# Side-chain swaps in a minibinder against a halobacterial ASCH domain protein

Target, an ASCH domain-containing protein from Halobacteria: MSDNEHREIKFADELVAPLLDGEKEATVRYDGFRGVGVGDTLLGTTTDGTPFAELEITRTATVLAVEAHDVIEVFGAKYSSTCPEDVIKSLNKHYDESIGPGTTVQVLVYEVQNRLDTNY

Starting binder, 63 residues: QNLNIWLFPLSDEAYEKMMKDPGIRKKAKEFIKEIIEIAEKEGQEKAEEKAEELKEKLLKLLQ

Predicted structure:
């Protein structure tokens, strides 16, 4: 499967501001992003699909869901979880699948390359 | 390249033991850092070999 440098990645609307402010530098995804590599650019969008930033991937790993919190911490990325269970709880809210500690997930660390937020 | 880490124990007993022991918790984070460093210096295949070794060490600490 070929890479898509401008693949869209959706964020909840309330996460846009902290992401742009550099307070959210990582995300954890259950599916769809395993082919994303360091140096790829993703298009960050709001829930309605409005682009707000181009995000360059600076680190990535496929991990067990129970490991994601600590992997993000070792990567040195700012992220909202305070414990591994926060990550699993968040994933179960986002996906219809039942996400357990042994579910493999993708950690993506990114840097805002360009801001596209034209609504303000 | 996509680095697989897959270090942490999956049994509820071993996991809870790790989370309640700050010394073991710190070692687990140090193992993650070592895997990442090897991936950067020696490549993903070597890092994943090291991860399997470190998983066994972590399990022994949790016995």
């Amino acid at each position: 499967m070929s890479d898509n440098e401008h693949r869209e990645i959706k964020f909840a609307d309330e996460l846009v501001a902290p992401l742009l402010d550099g307070e959210k530098e990582a995300t954890v995804r259950y599916d769809g992003f395993r082919g994303v590599g360091v140096g790829d650019t993703l298009l960050g969008t709001t829930t309605d699909g409005t682009p707000f930033a181009e995000l360059e991937i600076t680190r990535t790993a496929t991990v067990l869901a129970v490991e994601a919190h600590d992997v993000i911490e070792v990567f040195g990325a700012k992220y909202s979880s305070t414990c591994p269970e926060d990550v699993i709880k968040s994933l179960n809210k986002h996906y219809d699948e039942s996400i357990g500690p042994g579910t493999t997930v993708q950690v993506l660390v990114y840097e805002v390359q360009n801001r596209l937020d034209t609504n303000y | 390249q996509n680095l697989n880490i897959w270090l942490f124990p999956l049994s509820d007993e071993a996991y809870e033991k790790m989370m309640k022991d700050p010394g073991i918790r710190k070692k687990a984070k140090e193992f993650i850092k070592e895997i990442i460093e090897i991936a950067e210096k020696e490549g993903q295949e070597k890092a994943e070999e090291k991860a399997e070794e470190l998983k066994e060490k972590l399990l022994k600490l949790l016995q």

The target site comprises a strand running from Thr58 to Leu64 and a helical surface where Val66, Val71, Val74 and Phe75 lie among the acidic Glu67, Asp70 and Glu73. Pro84, Glu85, Ile88 and Pro101 adjoin it. The binder's N-terminal strand and loop follow the target strand, its first helix lies near target Val66 and Pro84, and its second helix covers target Asp70 to Phe75.

All structures and binding effects described here are computed, and none is measured. Each mutant is built on and compared with the reference, the best design so far, which is initially the starting binder.

## Arg25→Ala and Ile32→Phe

In the binder's second helix, Arg25 forms a salt bridge with target Asp70, and Ile32 rests against target Asp70, Val71 and Val74. It would seem that swapping them for Ala and Phe leaves predicted affinity far lower.

The mutant cannot be placed reliably on the target. A lost charge pair or crowding by the ring could each be responsible.

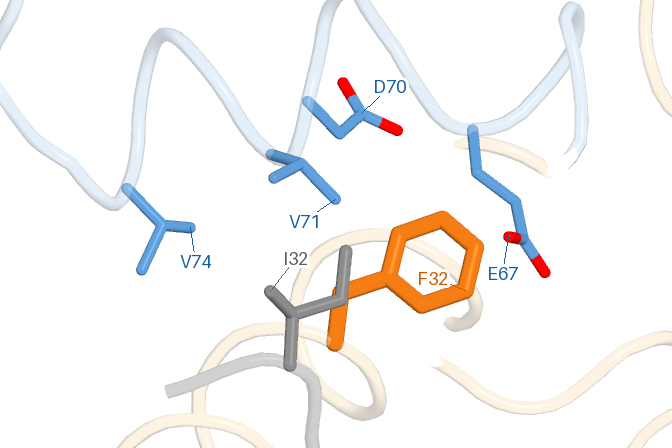
Ile32→Phe, with the old side chain in gray, the new one in orange, and target Glu67, Asp70, Val71 and Val74 in blue. Dashes in these pictures mark polar contacts in a single prediction; the discussion ignores those that don't recur across predictions.

## Leu3→Ile, Ile5→Ala and Glu40→Gly

Binder Leu3 and Ile5 make backbone hydrogen bonds with target Thr62. Ile5 also contacts target Val63 and Val71, while binder Glu40 pairs with target Arg59. With these three swaps, predicted binding goes down.

Ile3 adds a backbone bond to target Thr60 and contact with Phe75, but Ala5 only grazes the surface and Gly40 has no lasting partner. The lost packing and salt bridge probably outweigh the gain.

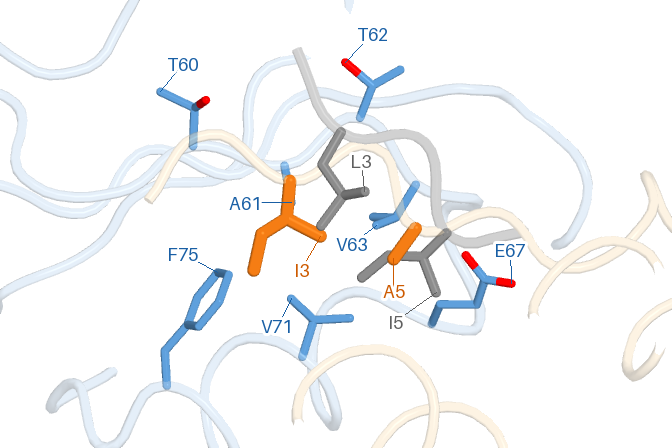
Ile5→Ala and Leu3→Ile beside target Thr60, Thr62, Val63, Val71 and Phe75.

## Leu3→Glu and Leu10→Met

Binder Leu3 pairs with the backbone of target Thr62, whereas loop residue Leu10 only brushes target Leu64, Pro101 and Gly102. In the modelled complex, the Glu3/Met10 variant is an affinity-reducing change.

Met10 remains peripheral. Glu3 loses the backbone pairing, and binder Ile5 loses its hold on target Val63 and Val71, suggesting that a charge at position 3 unsettles the strand.

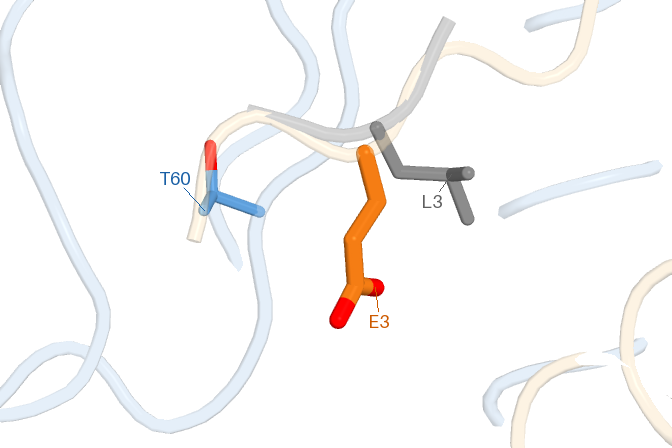
Leu3→Glu beside target Thr60.

## Arg25→Met, Lys33→Glu and Ile36→Arg

Along the binder's second helix, Arg25 pairs with target Asp70, Lys33 leans on target Val74, and Ile36 covers target Val74 and Phe75. Against this target, the combination is predicted to be strongly unfavorable.

No dependable binding geometry emerges. Plausible causes include removing positive charges near an acidic surface and placing Arg against a hydrophobic patch.

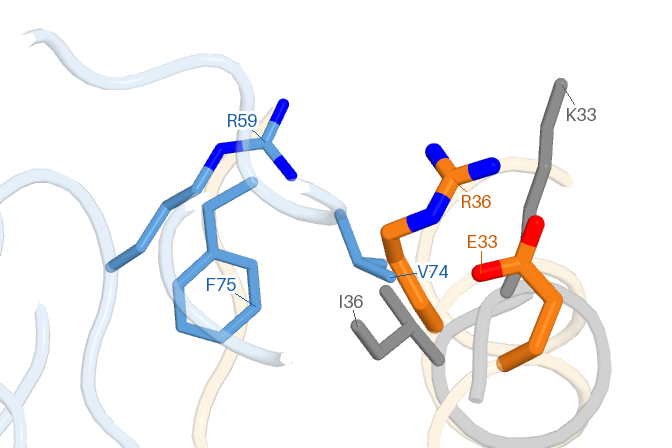
Ile36→Arg and Lys33→Glu with target Arg59, Val74 and Phe75.

## Leu3→Phe, Tyr15→His and Ile32→Leu

Binder Leu3 bonds to target Thr62, and Ile32 meets target Asp70, Val71 and Val74. Tyr15, in the binder's first helix, touches target Val66 and hydrogen-bonds to Glu85. On evaluation, this mutant is expected to bind about as strongly as the reference, which is retained.

Phe3 keeps the backbone bond, His15 keeps target Val66 but not Glu85, and Leu32 keeps target Asp70 and Val71. These broadly similar side chains appear to preserve enough of the interface.

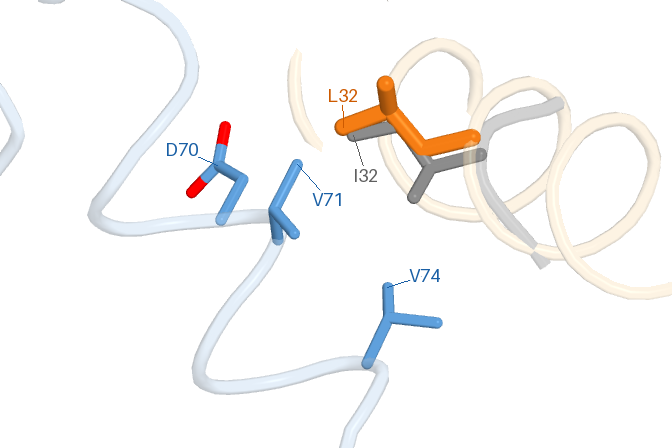
Ile32→Leu with target Asp70, Val71 and Val74.

## Met19→Gln and Ile32→His

Binder Met19, in the first helix, lies against target Pro84, and Ile32 against target Asp70, Val71 and Val74. Computed affinity after the two swaps is reduced.

Gln19 makes only a glancing contact with target Glu85. His32 hydrogen-bonds to target Glu67 and touches Val71, while binder Trp6 loses its packing against target Val63, Leu64 and Thr104. The new polar bond seemingly does not repay the lost hydrophobic contact.

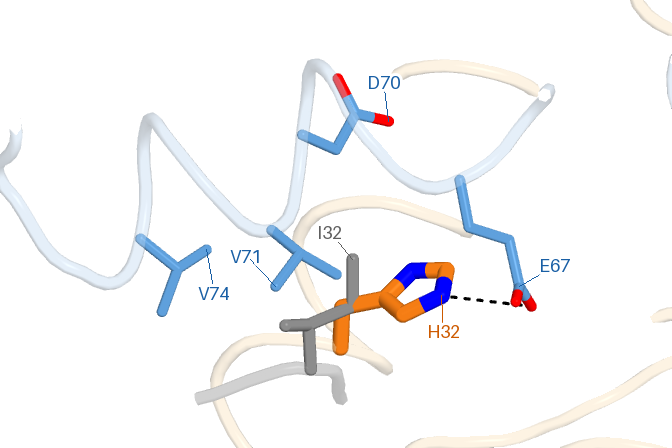
Ile32→His with target Glu67, Asp70, Val71 and Val74.

## Asn2→Glu and Phe8→Val

Binder Asn2 hydrogen-bonds to target Gln106. Loop residue Phe8 spans target Val66, Glu67 and Asp70, with a backbone bond to Glu67. The swaps would seem to leave predicted affinity about where it was, and the reference stands.

Glu2 forms a salt bridge with target Arg34 and a hydrogen bond to Thr62. Val8 retains the loop's contacts except target Asp70, which binder Ile32 also loses. Gains and losses may cancel.

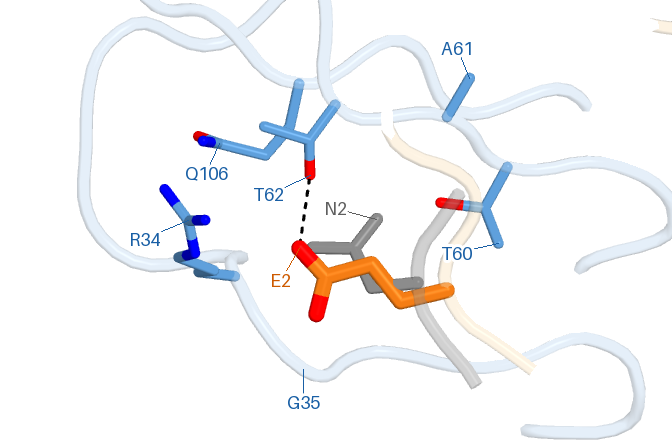
Asn2→Glu with target Arg34, Thr62 and Gln106.

## Asn2→Ser and Leu3→Asn

In the binder strand, Asn2 bonds to target Gln106 and Leu3 to target Thr62. With Ser and Asn in their places, modelled binding goes down.

Neither new residue keeps its hydrogen bond, and binder Ile5 and Phe8 lose target Val71 and Val66, respectively. Since Ile and Phe at position 3 preserve strand pairing while Glu and Asn do not, that pairing probably needs a hydrophobic side chain.

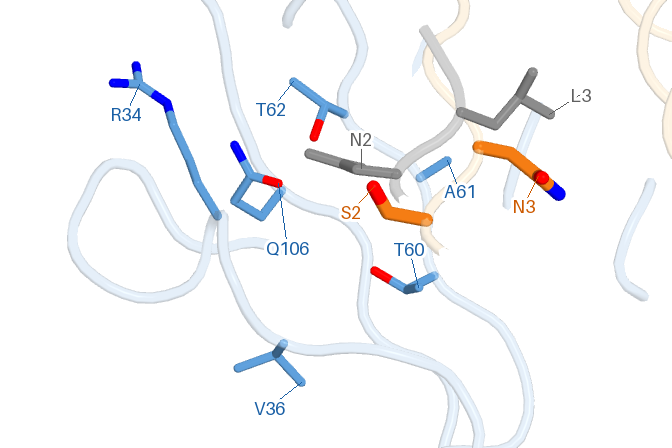
Asn2→Ser and Leu3→Asn near target Thr60, Ala61, Thr62 and Gln106.

## Ala28→Phe and Lys33→Arg

In the binder's second helix, Ala28 has no persistent target contact and Lys33 lies on target Val74. For the modelled complex, this variant is a strongly affinity-enhancing change, and it becomes the reference.

Phe28 reaches target Glu67 and Arg33 stays on Val74, although binder Ile5 loses target Val71. The ring plausibly fills space that Ala leaves empty, but the contributions of the two swaps cannot be separated.

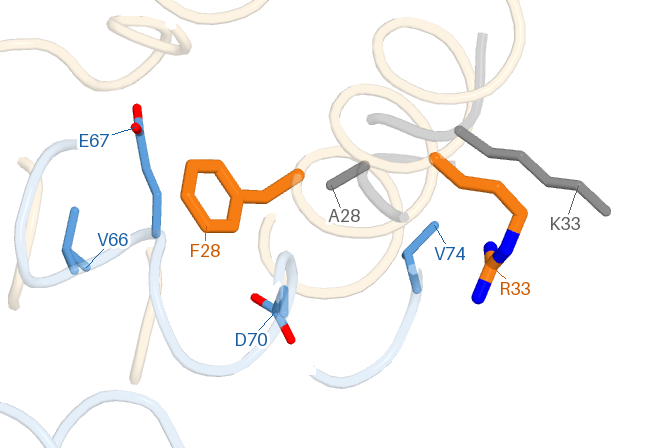
Ala28→Phe and Lys33→Arg with target Val66, Glu67, Asp70 and Val74.

## Tyr15→Ser and Arg33→Tyr

In the new reference, binder Tyr15 contacts target Val66, Ile88 and Pro101, and Arg33 contacts target Val74. The prediction for this pair of swaps is unfavorable.

Ser15 reaches only target Pro101, while Tyr33 keeps Val74. Binder Leu3 also loses its backbone bond to target Thr62. Reduced coverage at position 15 or the missing charge at 33 could account for the decline.

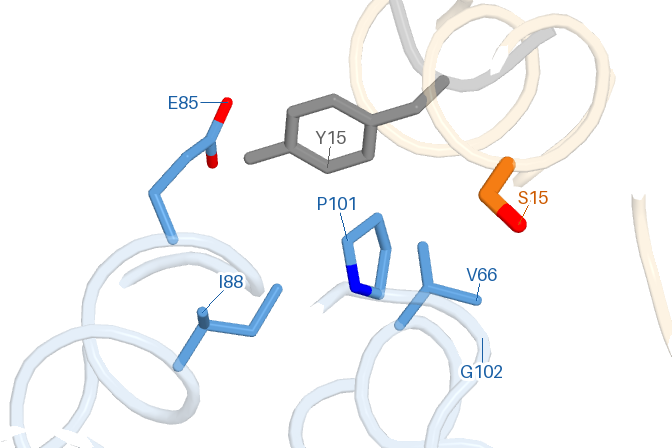
Tyr15→Ser with target Val66, Ile88 and Pro101.

## Tyr15→Ile, Phe28→Glu and Ile32→Ala

Binder Tyr15 covers target Val66, Ile88 and Pro101. Binder Phe28 and Ile32 both meet target Glu67, with Ile32 extending to target Asp70 and Val71. When evaluated, the triple mutant is predicted to bind much more weakly than the reference.

Ile15 keeps target Val66 and Pro101, but Ala32 scarcely reaches the surface and Glu28 sits close to target Glu67 and Asp70. Charge repulsion and lost packing are likely causes, and strand pairing at binder Leu3 is lost too.

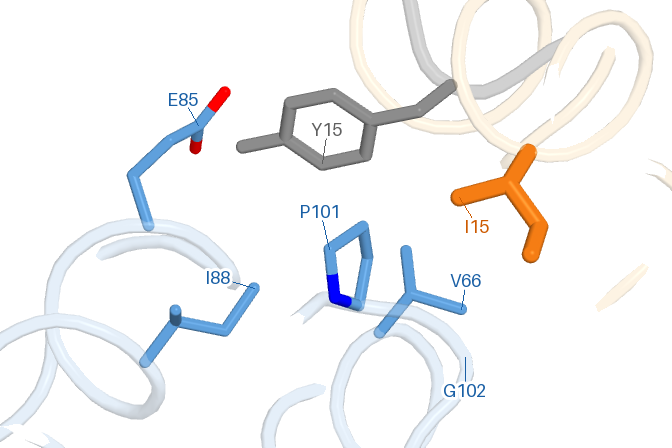
Tyr15→Ile with target Val66, Ile88 and Pro101.

## Gln1→Asn and Ile5→Phe

Binder Gln1 lightly contacts target Val38 and Thr60, while Ile5 bonds to the target Thr62 backbone and touches Val63. Predicted affinity after these swaps is improved, and both enter the reference.

Asn1 remains marginal. Phe5 keeps the backbone bond and spreads across target Val63, Glu67 and Val71, so the larger hydrophobic surface is a plausible explanation, though neither swap is tested alone.

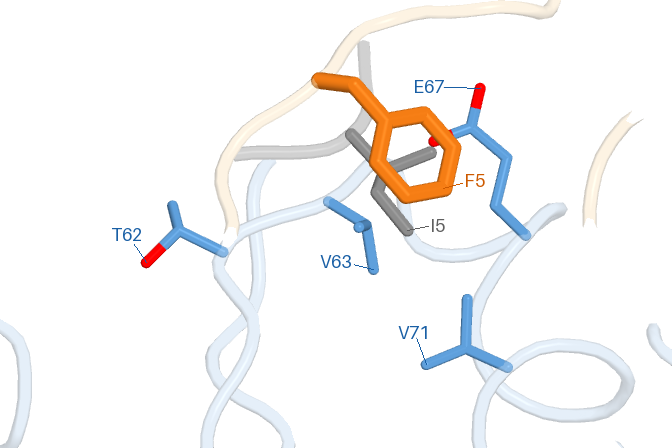
Ile5→Phe with target Thr62, Val63, Glu67 and Val71.

## Arg33→Trp and Ile36→Phe

Binder Arg33 rests on target Val74, and Ile36 on target Val71, Val74 and Phe75. It would seem that the two aromatic swaps leave computed affinity far lower.

Trp33 still meets target Val74, but Phe36 gives up both valines and lies against target Arg59 and Phe75. In the binder loop, Leu7 loses its backbone bond to target Glu67. The added bulk may shift the binder, and the lost positive charge may also matter.

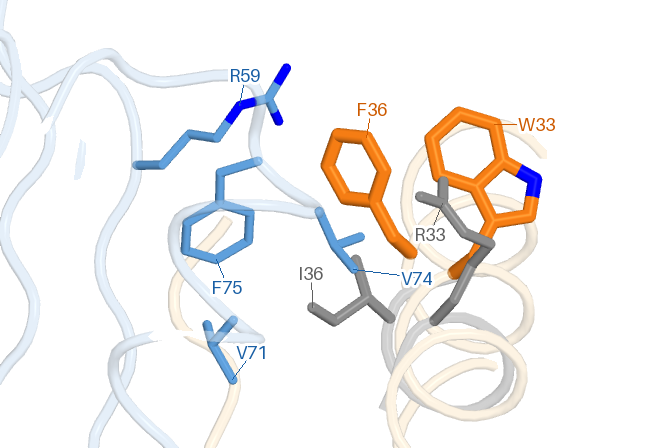
Ile36→Phe and Arg33→Trp with target Arg59, Val71, Val74 and Phe75.

## Trp6→Pro, Ala14→Met and Tyr15→Leu

Binder Trp6 touches target Leu64, Ala14 in the first helix has no stable target partner, and Tyr15 covers target Val66, Ile88 and Pro101. With these swaps, predicted binding goes up, and all three are carried forward.

Pro6 sits against target Thr62 and Val63, Leu15 meets target Pro101 and Gly102, and Met14 stays off the interface. Binder Asn1 gains a backbone bond to target Thr60, and binder Leu3 and Met18 reach target Val71 and Val66, respectively, while Phe5 and Phe8 lose some packing. Proline restricts the backbone and may help seat the strand, although its effect is not isolated.

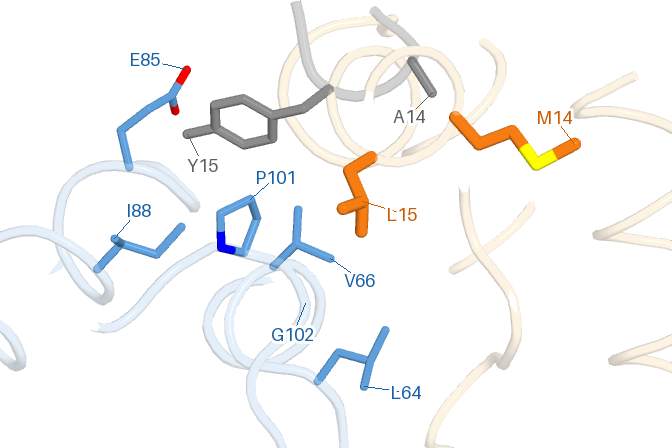
Tyr15→Leu and Ala14→Met with target Val66, Ile88, Pro101 and Gly102.

## Phe5→Leu and Arg33→Lys

Binder Phe5 now mainly pairs with the backbone of target Thr62, and Arg33 remains on target Val74. For this target, the two swaps are computed to be strongly unfavorable.

Lys33 keeps its contact. Leu5 touches target Ala61 and Val71 but loses the backbone bond, and binder Asn1 and Leu3 lose theirs to target Thr60. Though conservative, the swaps appear to disrupt strand pairing.

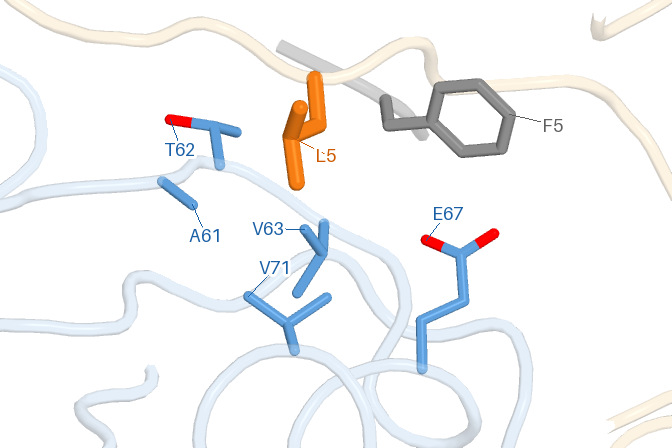
Phe5→Leu with target Ala61, Thr62, Val63 and Val71.

## Leu7→Gly, Phe28→Thr and Arg33→Lys

Binder Leu7 skims target Leu64 and Glu67, Phe28 covers target Glu67, Asp70 and Val71, and Arg33 meets target Val74. In the complex, this variant is predicted to reduce affinity.

Lys33 holds its place, but Gly7 makes no steady contact and Thr28 hardly reaches target Asp70. This fits a need for a large side chain at position 28, though glycine may also loosen the loop.

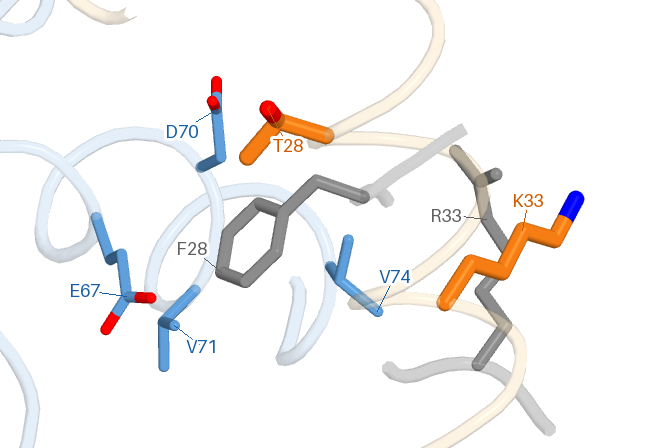
Phe28→Thr and Arg33→Lys with target Glu67, Asp70, Val71 and Val74.

## Phe8→Leu and Arg25→Lys

Binder Phe8 lies on target Leu64, while Arg25 pairs with target Asp70 and contacts Pro84. On evaluation, this mutant is expected to bind far more weakly than the reference.

Both new side chains make only faint contact. The salt bridge to target Asp70 disappears, as does the backbone bond from binder Asn1 to target Thr60, although binder Glu40 regains target Arg59. Lys may lack the reach and hydrogen-bonding geometry of Arg, but Leu8 could share responsibility.

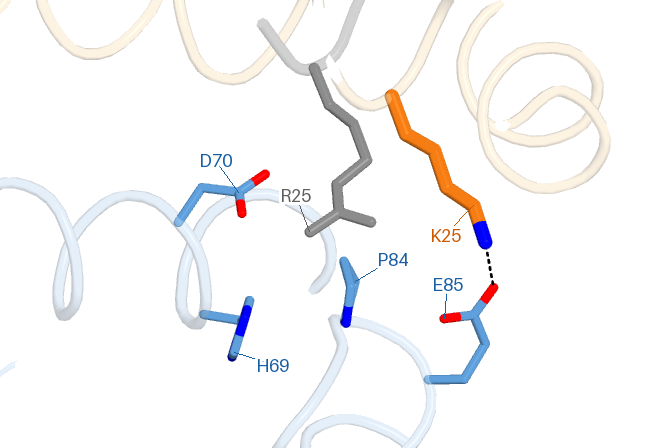
Arg25→Lys with target His69, Asp70, Pro84 and Glu85.

## Final design and target preferences

The best design carries Gln1→Asn, Ile5→Phe, Trp6→Pro, Ala14→Met, Tyr15→Leu, Ala28→Phe and Lys33→Arg. It is predicted to bind far better than the starting binder, with a confidently modelled interface.

Final sequence: NNLNFPLFPLSDEMLEKMMKDPGIRKKFKEFIREIIEIAEKEGQEKAEEKAEELKEKLLKLLQ

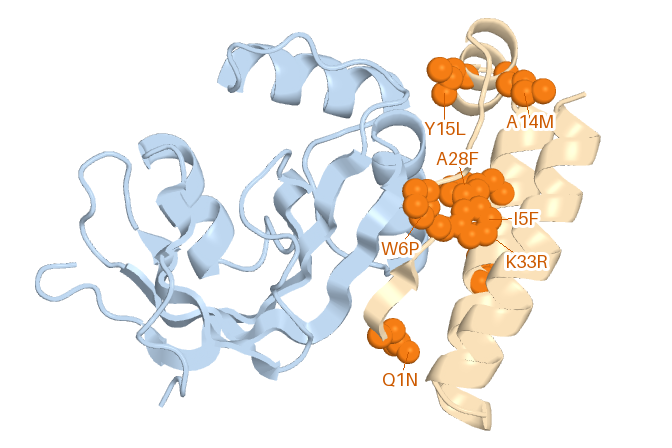
The final complex, with the target in pale blue, the binder in pale orange, and side chains that differ from the start as orange spheres.

Because every mutant combines swaps, preferences at single positions are inferences. The predictions favor a binder strand paired with target Thr58, Thr60 and Thr62, supported by a hydrophobic residue at binder position 3 and Phe at 5, with Pro accepted at 6. Binder positions 2 and 15 allow some variety, with Leu15, Met18 and Met19 providing nonpolar cover around target Val66 and Pro101.

On the binder's second helix, they favor Arg25 against target Asp70, Phe28 over target Glu67 and Val71, aliphatic residues at 32 and 36 near target Val74 and Phe75, and Arg at 33. They argue against polar residues at 3 or 32, smaller side chains at 5 or 28, replacement of Arg25, aromatic bulk at 32, 33 or 36, and acidic residues facing the target's acidic helix.